The target is a glycosyltransferase from Campylobacter.

Target sequence: MDNYSFSSSGGGVELSFVVPCYNESMNLDSFYLEILNQINTINIQNSKQISCEFIFINDGSTDNTLEILDNLALKDNRVRILNFSRNFGKEAAILAGLQNSSAKATILILLADTFFAFKYILELEHKR

Starting binder sequence: HEELSEEEIVEIGKLFAEFFTKKKIEFLIPFHDEDTGRIYATLVGWKDKNGDMEVEFEEIPPNN

Modelled complex:
Amino acid sequence: MDNYSFSSSGGGVELSFVVPCYNESMNLDSFYLEILNQINTINIQNSKQISCEFIFINDGSTDNTLEILDNLALKDNRVRILNFSRNFGKEAAILAGLQNSSAKATILILLADTFFAFKYILELEHKR
Amino acid sequence: HEELSEEEIVEIGKLFAEFFTKKKIEFLIPFHDEDTGRIYATLVGWKDKNGDMEVEFEEIPPNN
Repeated sequence: MDNYSFSSSGGGVELSFVVPCYNESMNLDSFYLEILNQINTINIQNSKQISCEFIFINDGSTDNTLEILDNLALKDNRVRILNFSRNFGKEAAILAGLQNSSAKATILILLADTFFAFKYILELEHKR
Repeated sequence: HEELSEEEIVEIGKLFAEFFTKKKIEFLIPFHDEDTGRIYATLVGWKDKNGDMEVEFEEIPPNN
């Protein structure tokens, strides 16, 4: 599963939000803003300055999901995009995101469907 | 800034788990041992057959 392009800015961070996307154009902006608001709330309430990254995996979307992701990355250098050449499925997107996380803690987020492949993902991370 | 301790990381993970649960967003948060990198626990949220969120903290024992 090495058929993707990659955009990034460097540096290790404390939190990584891994977000597989397939045709999520309607949800991405609001989700991104909600996460920023939650980080800010935690920072203020706990006197912290949590460093983070967002790893969005564009899993071969057919709507304007990639355009929205590109705009987020232009506005925020914490946003990284793994762009798949076609739809490879949620499990592959999750694995790619987890393998590219540089953070102490990774938060995997599923914007749409039911969680059904996490067992296999945990088995792969467990063998590491 | 000061780096987050493992305890602080778990507490932050729980705060995000509460947030995602209220939003009915499924999530997986693995927790890594800072010395070995091994995943020693996960915090998981998923939708059941009725669309209600279930949340579970699961400890993962070490391999033999």

All structures and changes in binding described here were computed, not measured.

The first design put arginine in place of the binder's Ile12, a helix residue that lay against the target's Leu15, Ile42 and Ile50. It was predicted to bind far more weakly than the starting binder, and no reliable complex emerged. A long, charged side chain probably suited this hydrophobic patch poorly.

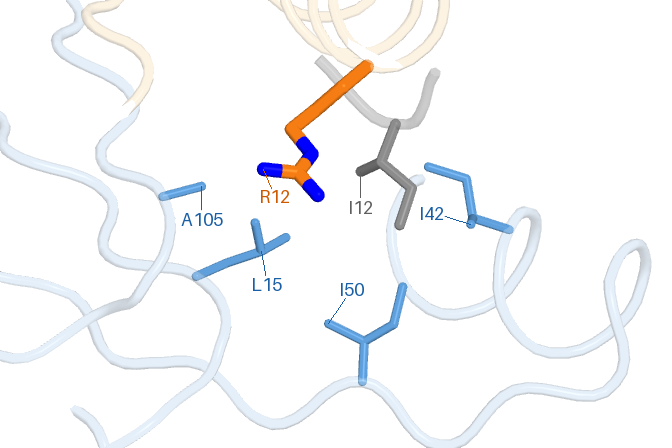
Arginine (orange) in place of Ile12 (gray), overlaid on the earlier pose, with target Leu15, Ile42 and Ile50 (blue). In every panel, a dashed line is a polar contact in that particular model; the text counts only contacts that most of the models share.

Asparagine went in place of the binder's Phe20, whose ring met the target's Ile35, Ile107 and Ile109. Predicted affinity was much lower, and the binder's position became uncertain. A small polar amide likely could not replace a ring among these isoleucines.

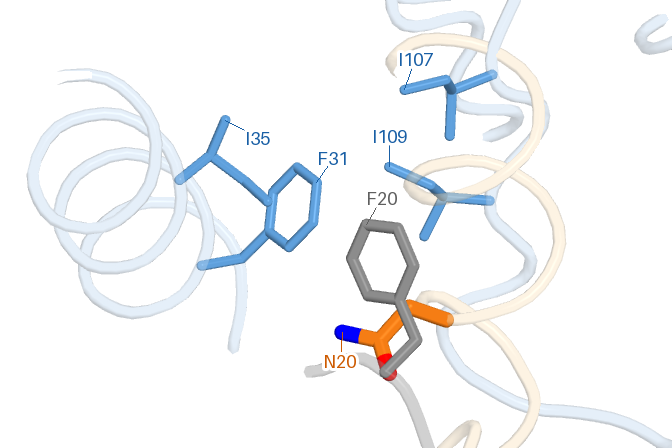
Asparagine in place of Phe20, overlaid on the earlier pose, with target Ile35, Ile107 and Ile109.

Next came leucine in place of Ile39, a binder loop residue touching the target's Glu125. The change was predicted to be very harmful, leaving no dependable binding arrangement. That lone contact does not explain so large an effect from so similar a side chain.

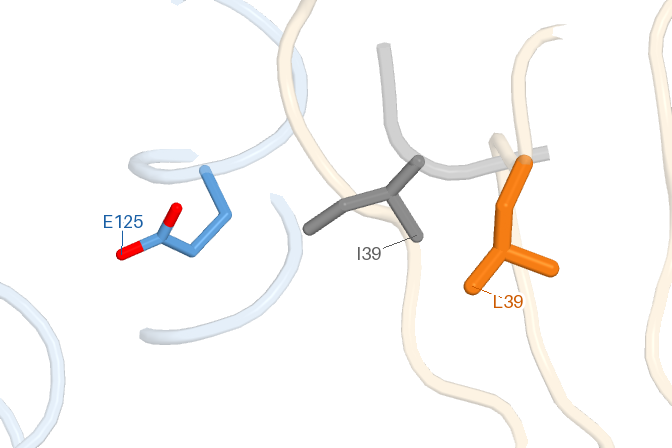
Leucine in place of Ile39, overlaid on the earlier pose, with target Glu125.

Threonine was tried in place of Phe27, in the binder's first strand, which only grazed the target's Leu108 and Phe118. This design was predicted to bind much more weakly and could not be placed with confidence. With so little target contact to lose, the ring may have mattered for the binder's own fold.

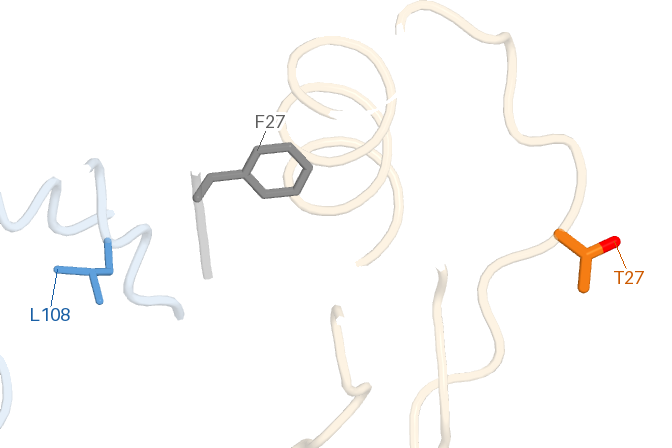
Threonine in place of Phe27, overlaid on the earlier pose, with target Leu108.

Another design had threonine in place of Ile9, which reached from the binder's helix to the target's Lys104. Predicted affinity was much higher, making this the best design so far. Thr9 kept that contact, and the binder's Pro30 gained a backbone hydrogen bond with the target's Thr106. The smaller, more polar side chain may have let the neighboring strands settle together.

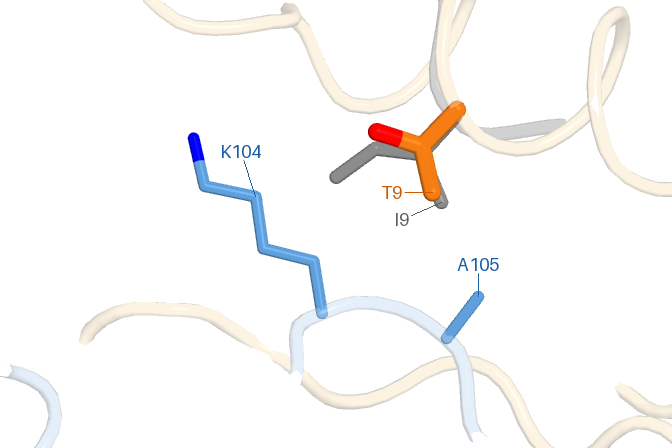
Threonine in place of Ile9, with target Lys104 and Ala105.

With Thr9 carried forward, leucine went in place of the binder's Ile29, a strand residue resting on the target's Ile107. The design was predicted to bind far more weakly than the best design so far. Leu29 still met Ile107, but contacts shifted elsewhere. Some formed, while the binder's Thr9, Ile12 and Pro30 lost their links to the target's Lys104, Leu15 and Thr106, respectively. Leucine's forked end may have nudged the binder out of position.

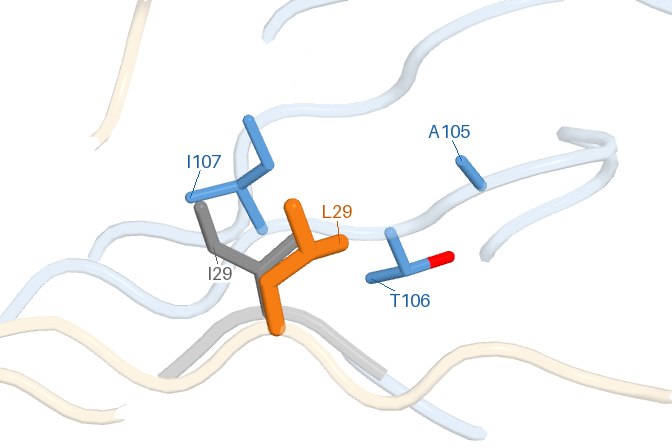
Leucine in place of Ile29, with target Ala105, Thr106 and Ile107.

Tyrosine was put in place of the binder's Phe31, which touched the target's Ala105. This was predicted to be strongly harmful. The Ala105 contact survived, and the binder's Phe19 gained one with the target's Ile35, so the contacts offer no explanation. Perhaps the added hydroxyl was hard to accommodate.

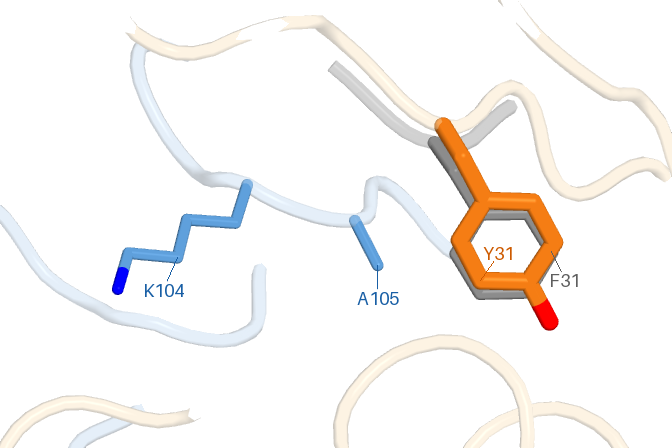
Tyrosine in place of Phe31, with target Lys104 and Ala105.

Histidine was tested in place of the binder's Phe20, the ring against the target's Ile35, Ile107 and Ile109. Predicted affinity fell sharply, with no trustworthy complex. Taken with the asparagine result, this suggested that the site needed a hydrophobic side chain and that a polar ring would not do.

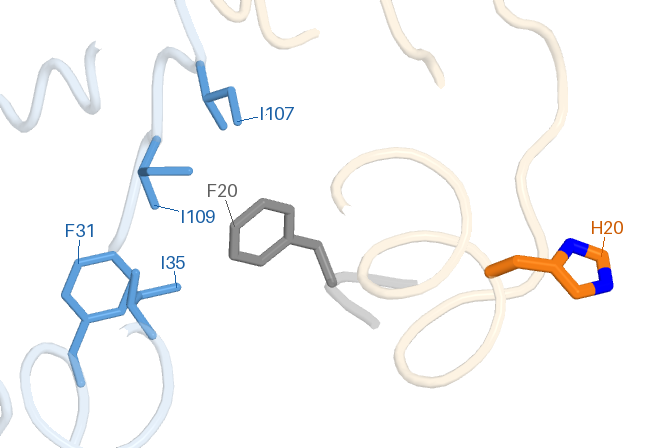
Histidine in place of Phe20, overlaid on the earlier pose, with target Ile35, Ile107 and Ile109.

Aspartate then went in place of the binder's Thr9, beside the target's Lys104. The design was predicted to bind much more weakly, and its placement was unresolved. An acid might seem a natural partner for lysine, but the position may have been too enclosed for a charge, since both uncharged residues had fared better.

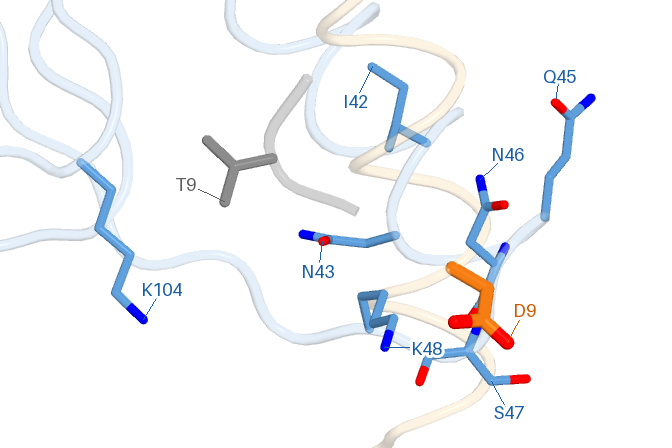
Aspartate in place of Thr9, overlaid on the earlier pose, with target Ile42, Asn46, Lys48 and Lys104.

The next change was leucine in place of Phe16, which spread from the binder's helix across the target's Leu15, Phe17, Gln38, Ile39, Ile42 and Ile107. Predicted affinity was far lower. Leu16 reached only Phe17 and Ile42, and the binder's Ile12 lost touch with the target's Leu15. Although hydrophobic, leucine was probably too small to fill the pocket.

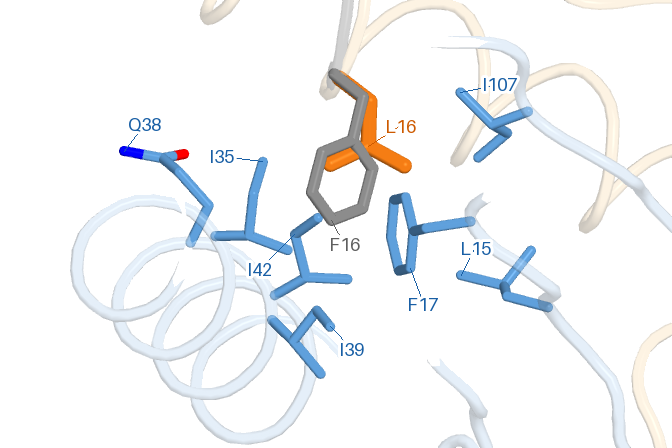
Leucine in place of Phe16, with target Leu15, Phe17, Gln38, Ile39, Ile42 and Ile107.

Glutamine was placed in the binder's helix in place of Phe19, which leaned on the target's Glu34 and Gln38. The prediction was for much weaker binding, without a well-defined complex. Even polar residues have hydrocarbon stems, and a broad ring likely covered these better than a flexible amide could.

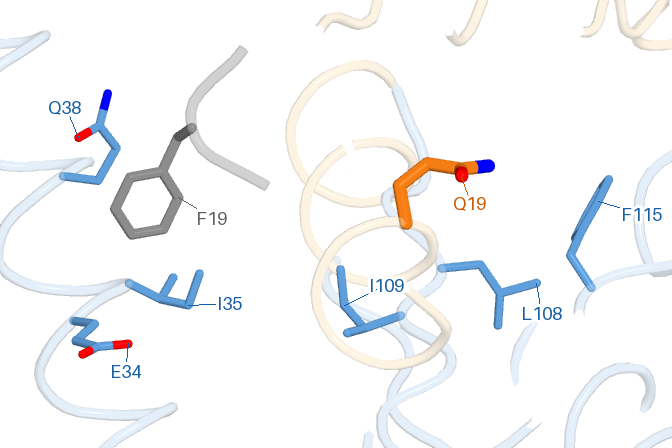
Glutamine in place of Phe19, overlaid on the earlier pose, with target Glu34, Ile35 and Gln38.

One design carried glutamine in place of Glu58, in the binder's third strand, which had no lasting contact with the target. Removing this charge was predicted to be very harmful. Gln58 made no lasting contact either, and the binder's Ile25 newly touched the target's Phe31. Neither observation accounts for the loss.

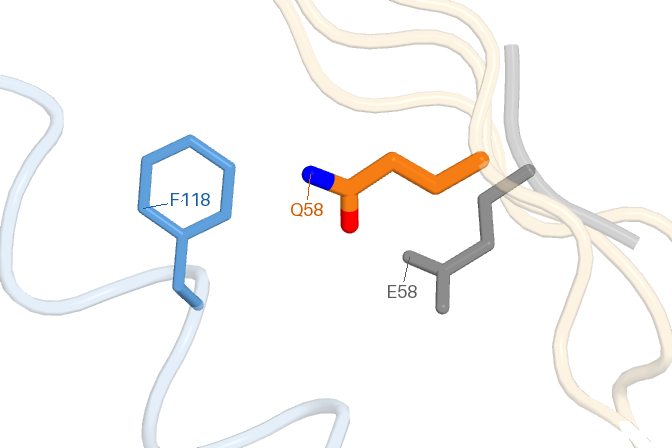
Glutamine in place of Glu58, with target Phe118.

Methionine went in place of the binder's Ile29, against the target's Ile107. The change was predicted to be harmless but brought no clear gain, so isoleucine stayed. Met29 kept the Ile107 contact and left the others undisturbed. Its flexible, unbranched chain may have adapted to a space that suited isoleucine but not leucine.

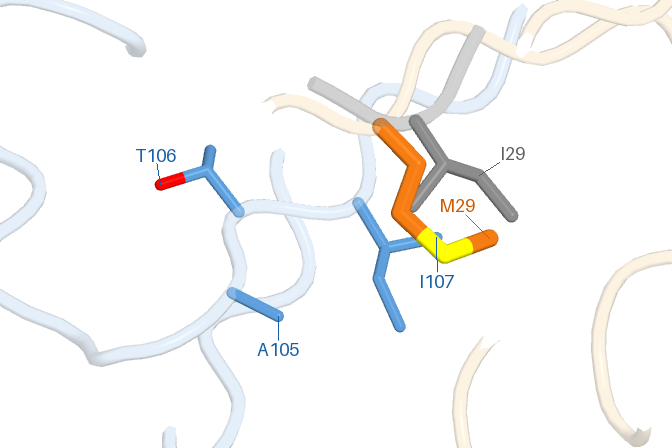
Methionine in place of Ile29, with target Ala105, Thr106 and Ile107.

Arginine was tried in place of the binder's His32, a strand residue that paired backbones with the target's Lys104 and hydrogen-bonded to its Thr106. The design was predicted to bind more tightly and became the best design so far. Arg32 kept the backbone pairing and gave up the Thr106 bond, but touched the target's Ser102 and formed a salt bridge with its Glu125. The binder's Ile25 also met the target's Phe31. Arginine's reach and positive charge plausibly supplied the gain.

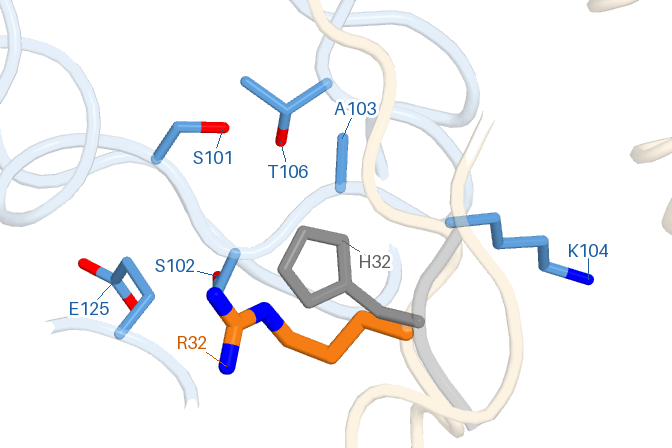
Arginine in place of His32, with target Ser102, Lys104, Thr106 and Glu125.

With Thr9 and Arg32 retained, serine went in place of Asp33, a binder loop residue with no persistent target contact. Predicted affinity was about the same, and the change was not kept. Ser33 also stayed clear of the target, which probably explained the indifference.

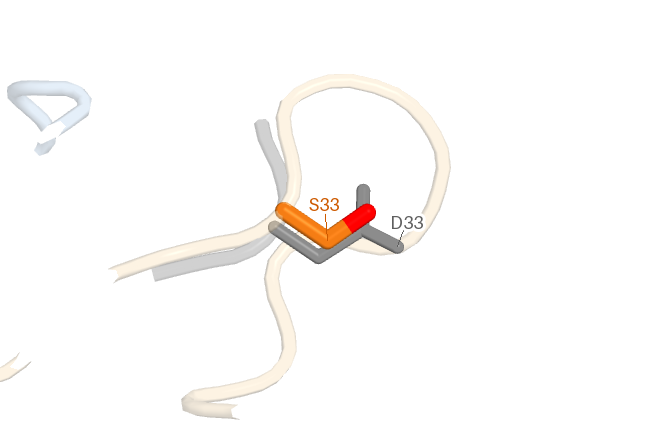
Serine in place of Asp33, with no target residue near enough to show.

Glutamine was introduced in place of the binder's Pro30, which lay against the target's Thr106 and shared a backbone hydrogen bond with it. This was predicted to be helpful, giving a new best design so far. Gln30 kept the bond but not the packing. The binder's Thr42 gained contact with the target's Leu122, while its Ile25 left the target's Phe31. Proline lacks a backbone NH and fits strands awkwardly, so glutamine may have allowed more regular pairing.

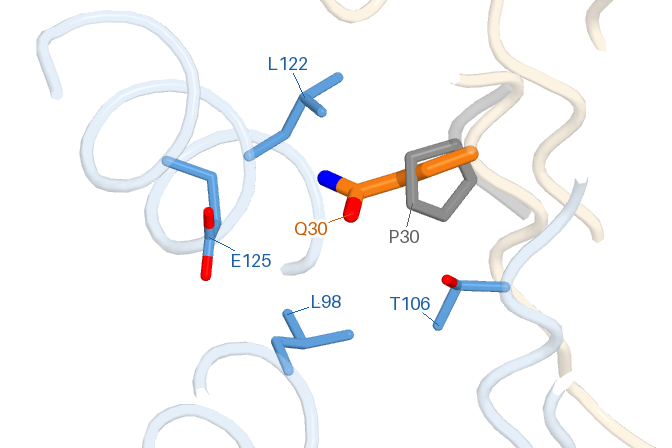
Glutamine in place of Pro30, with target Leu98, Thr106, Leu122 and Glu125.

On the design bearing Thr9, Gln30 and Arg32, glycine went in place of the binder's Leu15, a helix residue touching the target's Ile42. It was predicted to bind about as tightly and was not adopted. Gly15 only brushed the target's Gln38. The binder's Arg32 gained hydrogen bonds to the target's Ala103 and Thr106, its Leu28 traded the target's Phe118 for Ile121, and its Thr42 left the target's Leu122. Either the leucine contributed little or these shifts compensated.

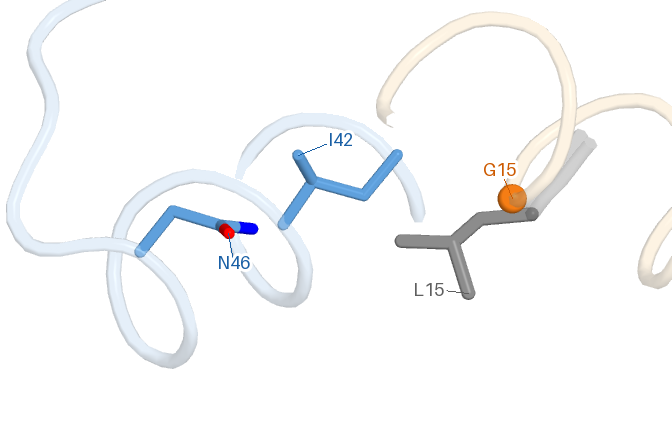
Glycine in place of Leu15, with target Ile42 and Asn46.

Valine was tested in place of the binder's Leu28, which paired backbones with the target's Leu108 and rested against both that residue and Phe118. Predicted affinity hardly moved, so leucine remained. Val28 preserved these interactions, although the binder's Thr42 lost contact with the target's Leu122. A smaller hydrophobic residue well suited to strands was apparently enough.

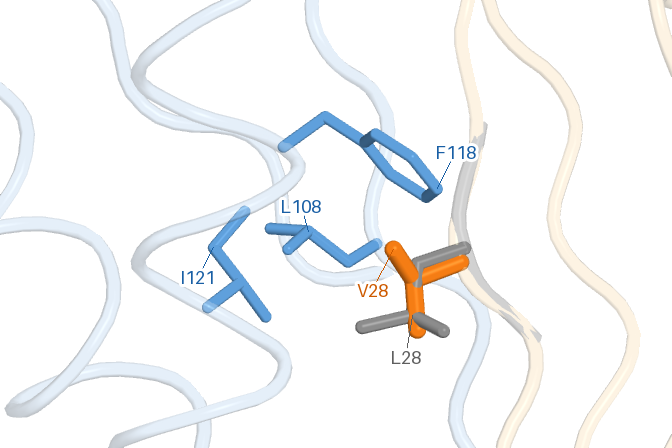
Valine in place of Leu28, with target Leu108, Phe118 and Ile121.

The best design overall had threonine in place of Ile9, glutamine in place of Pro30 and arginine in place of His32. It was predicted to bind far more tightly than the starting binder, with a confidently modelled interface. That model lacked the salt bridge from Arg32 to the target's Glu125, so this explanation for arginine's benefit remained tentative.

Final binder sequence: HEELSEEETVEIGKLFAEFFTKKKIEFLIQFRDEDTGRIYATLVGWKDKNGDMEVEFEEIPPNN

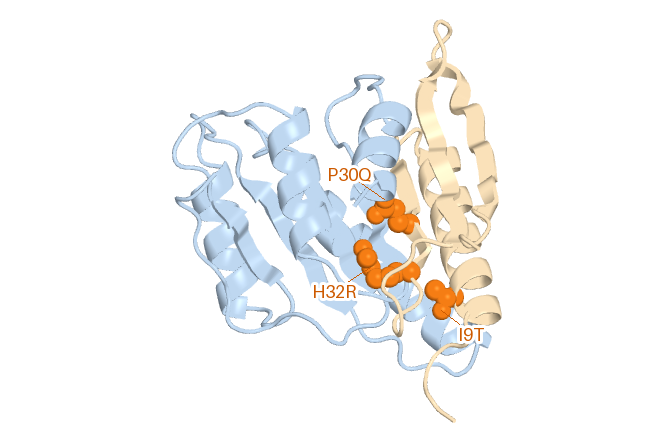
The final complex, with the target pale blue, the binder pale orange and the changed side chains as orange spheres.

Against this target, the predictions favored a binder that combined a hydrophobic helix face with a strand paired to the target's backbone between Lys104 and Leu110. On the helix, they favored isoleucine at binder position 12 and phenylalanine at 16, 19 and 20, covering the target's Leu15, Phe17, Ile35, Gln38, Ile42 and Ile107. Position 9 did best with small, uncharged threonine, while 15 could lose its side chain. Along the binder's strand, they favored phenylalanine at 27 and 31, leucine or valine at 28, isoleucine or methionine at 29, glutamine over proline at 30, and arginine at 32.

The changes to avoid, by these predictions, were charge at binder positions 9 and 12, polar side chains at 19, 20 and 27, and a smaller one at 16. Even leucine at 29 or 39, tyrosine at 31 and glutamine at 58 were predicted to be very harmful, so chemical similarity alone did not make a change safe.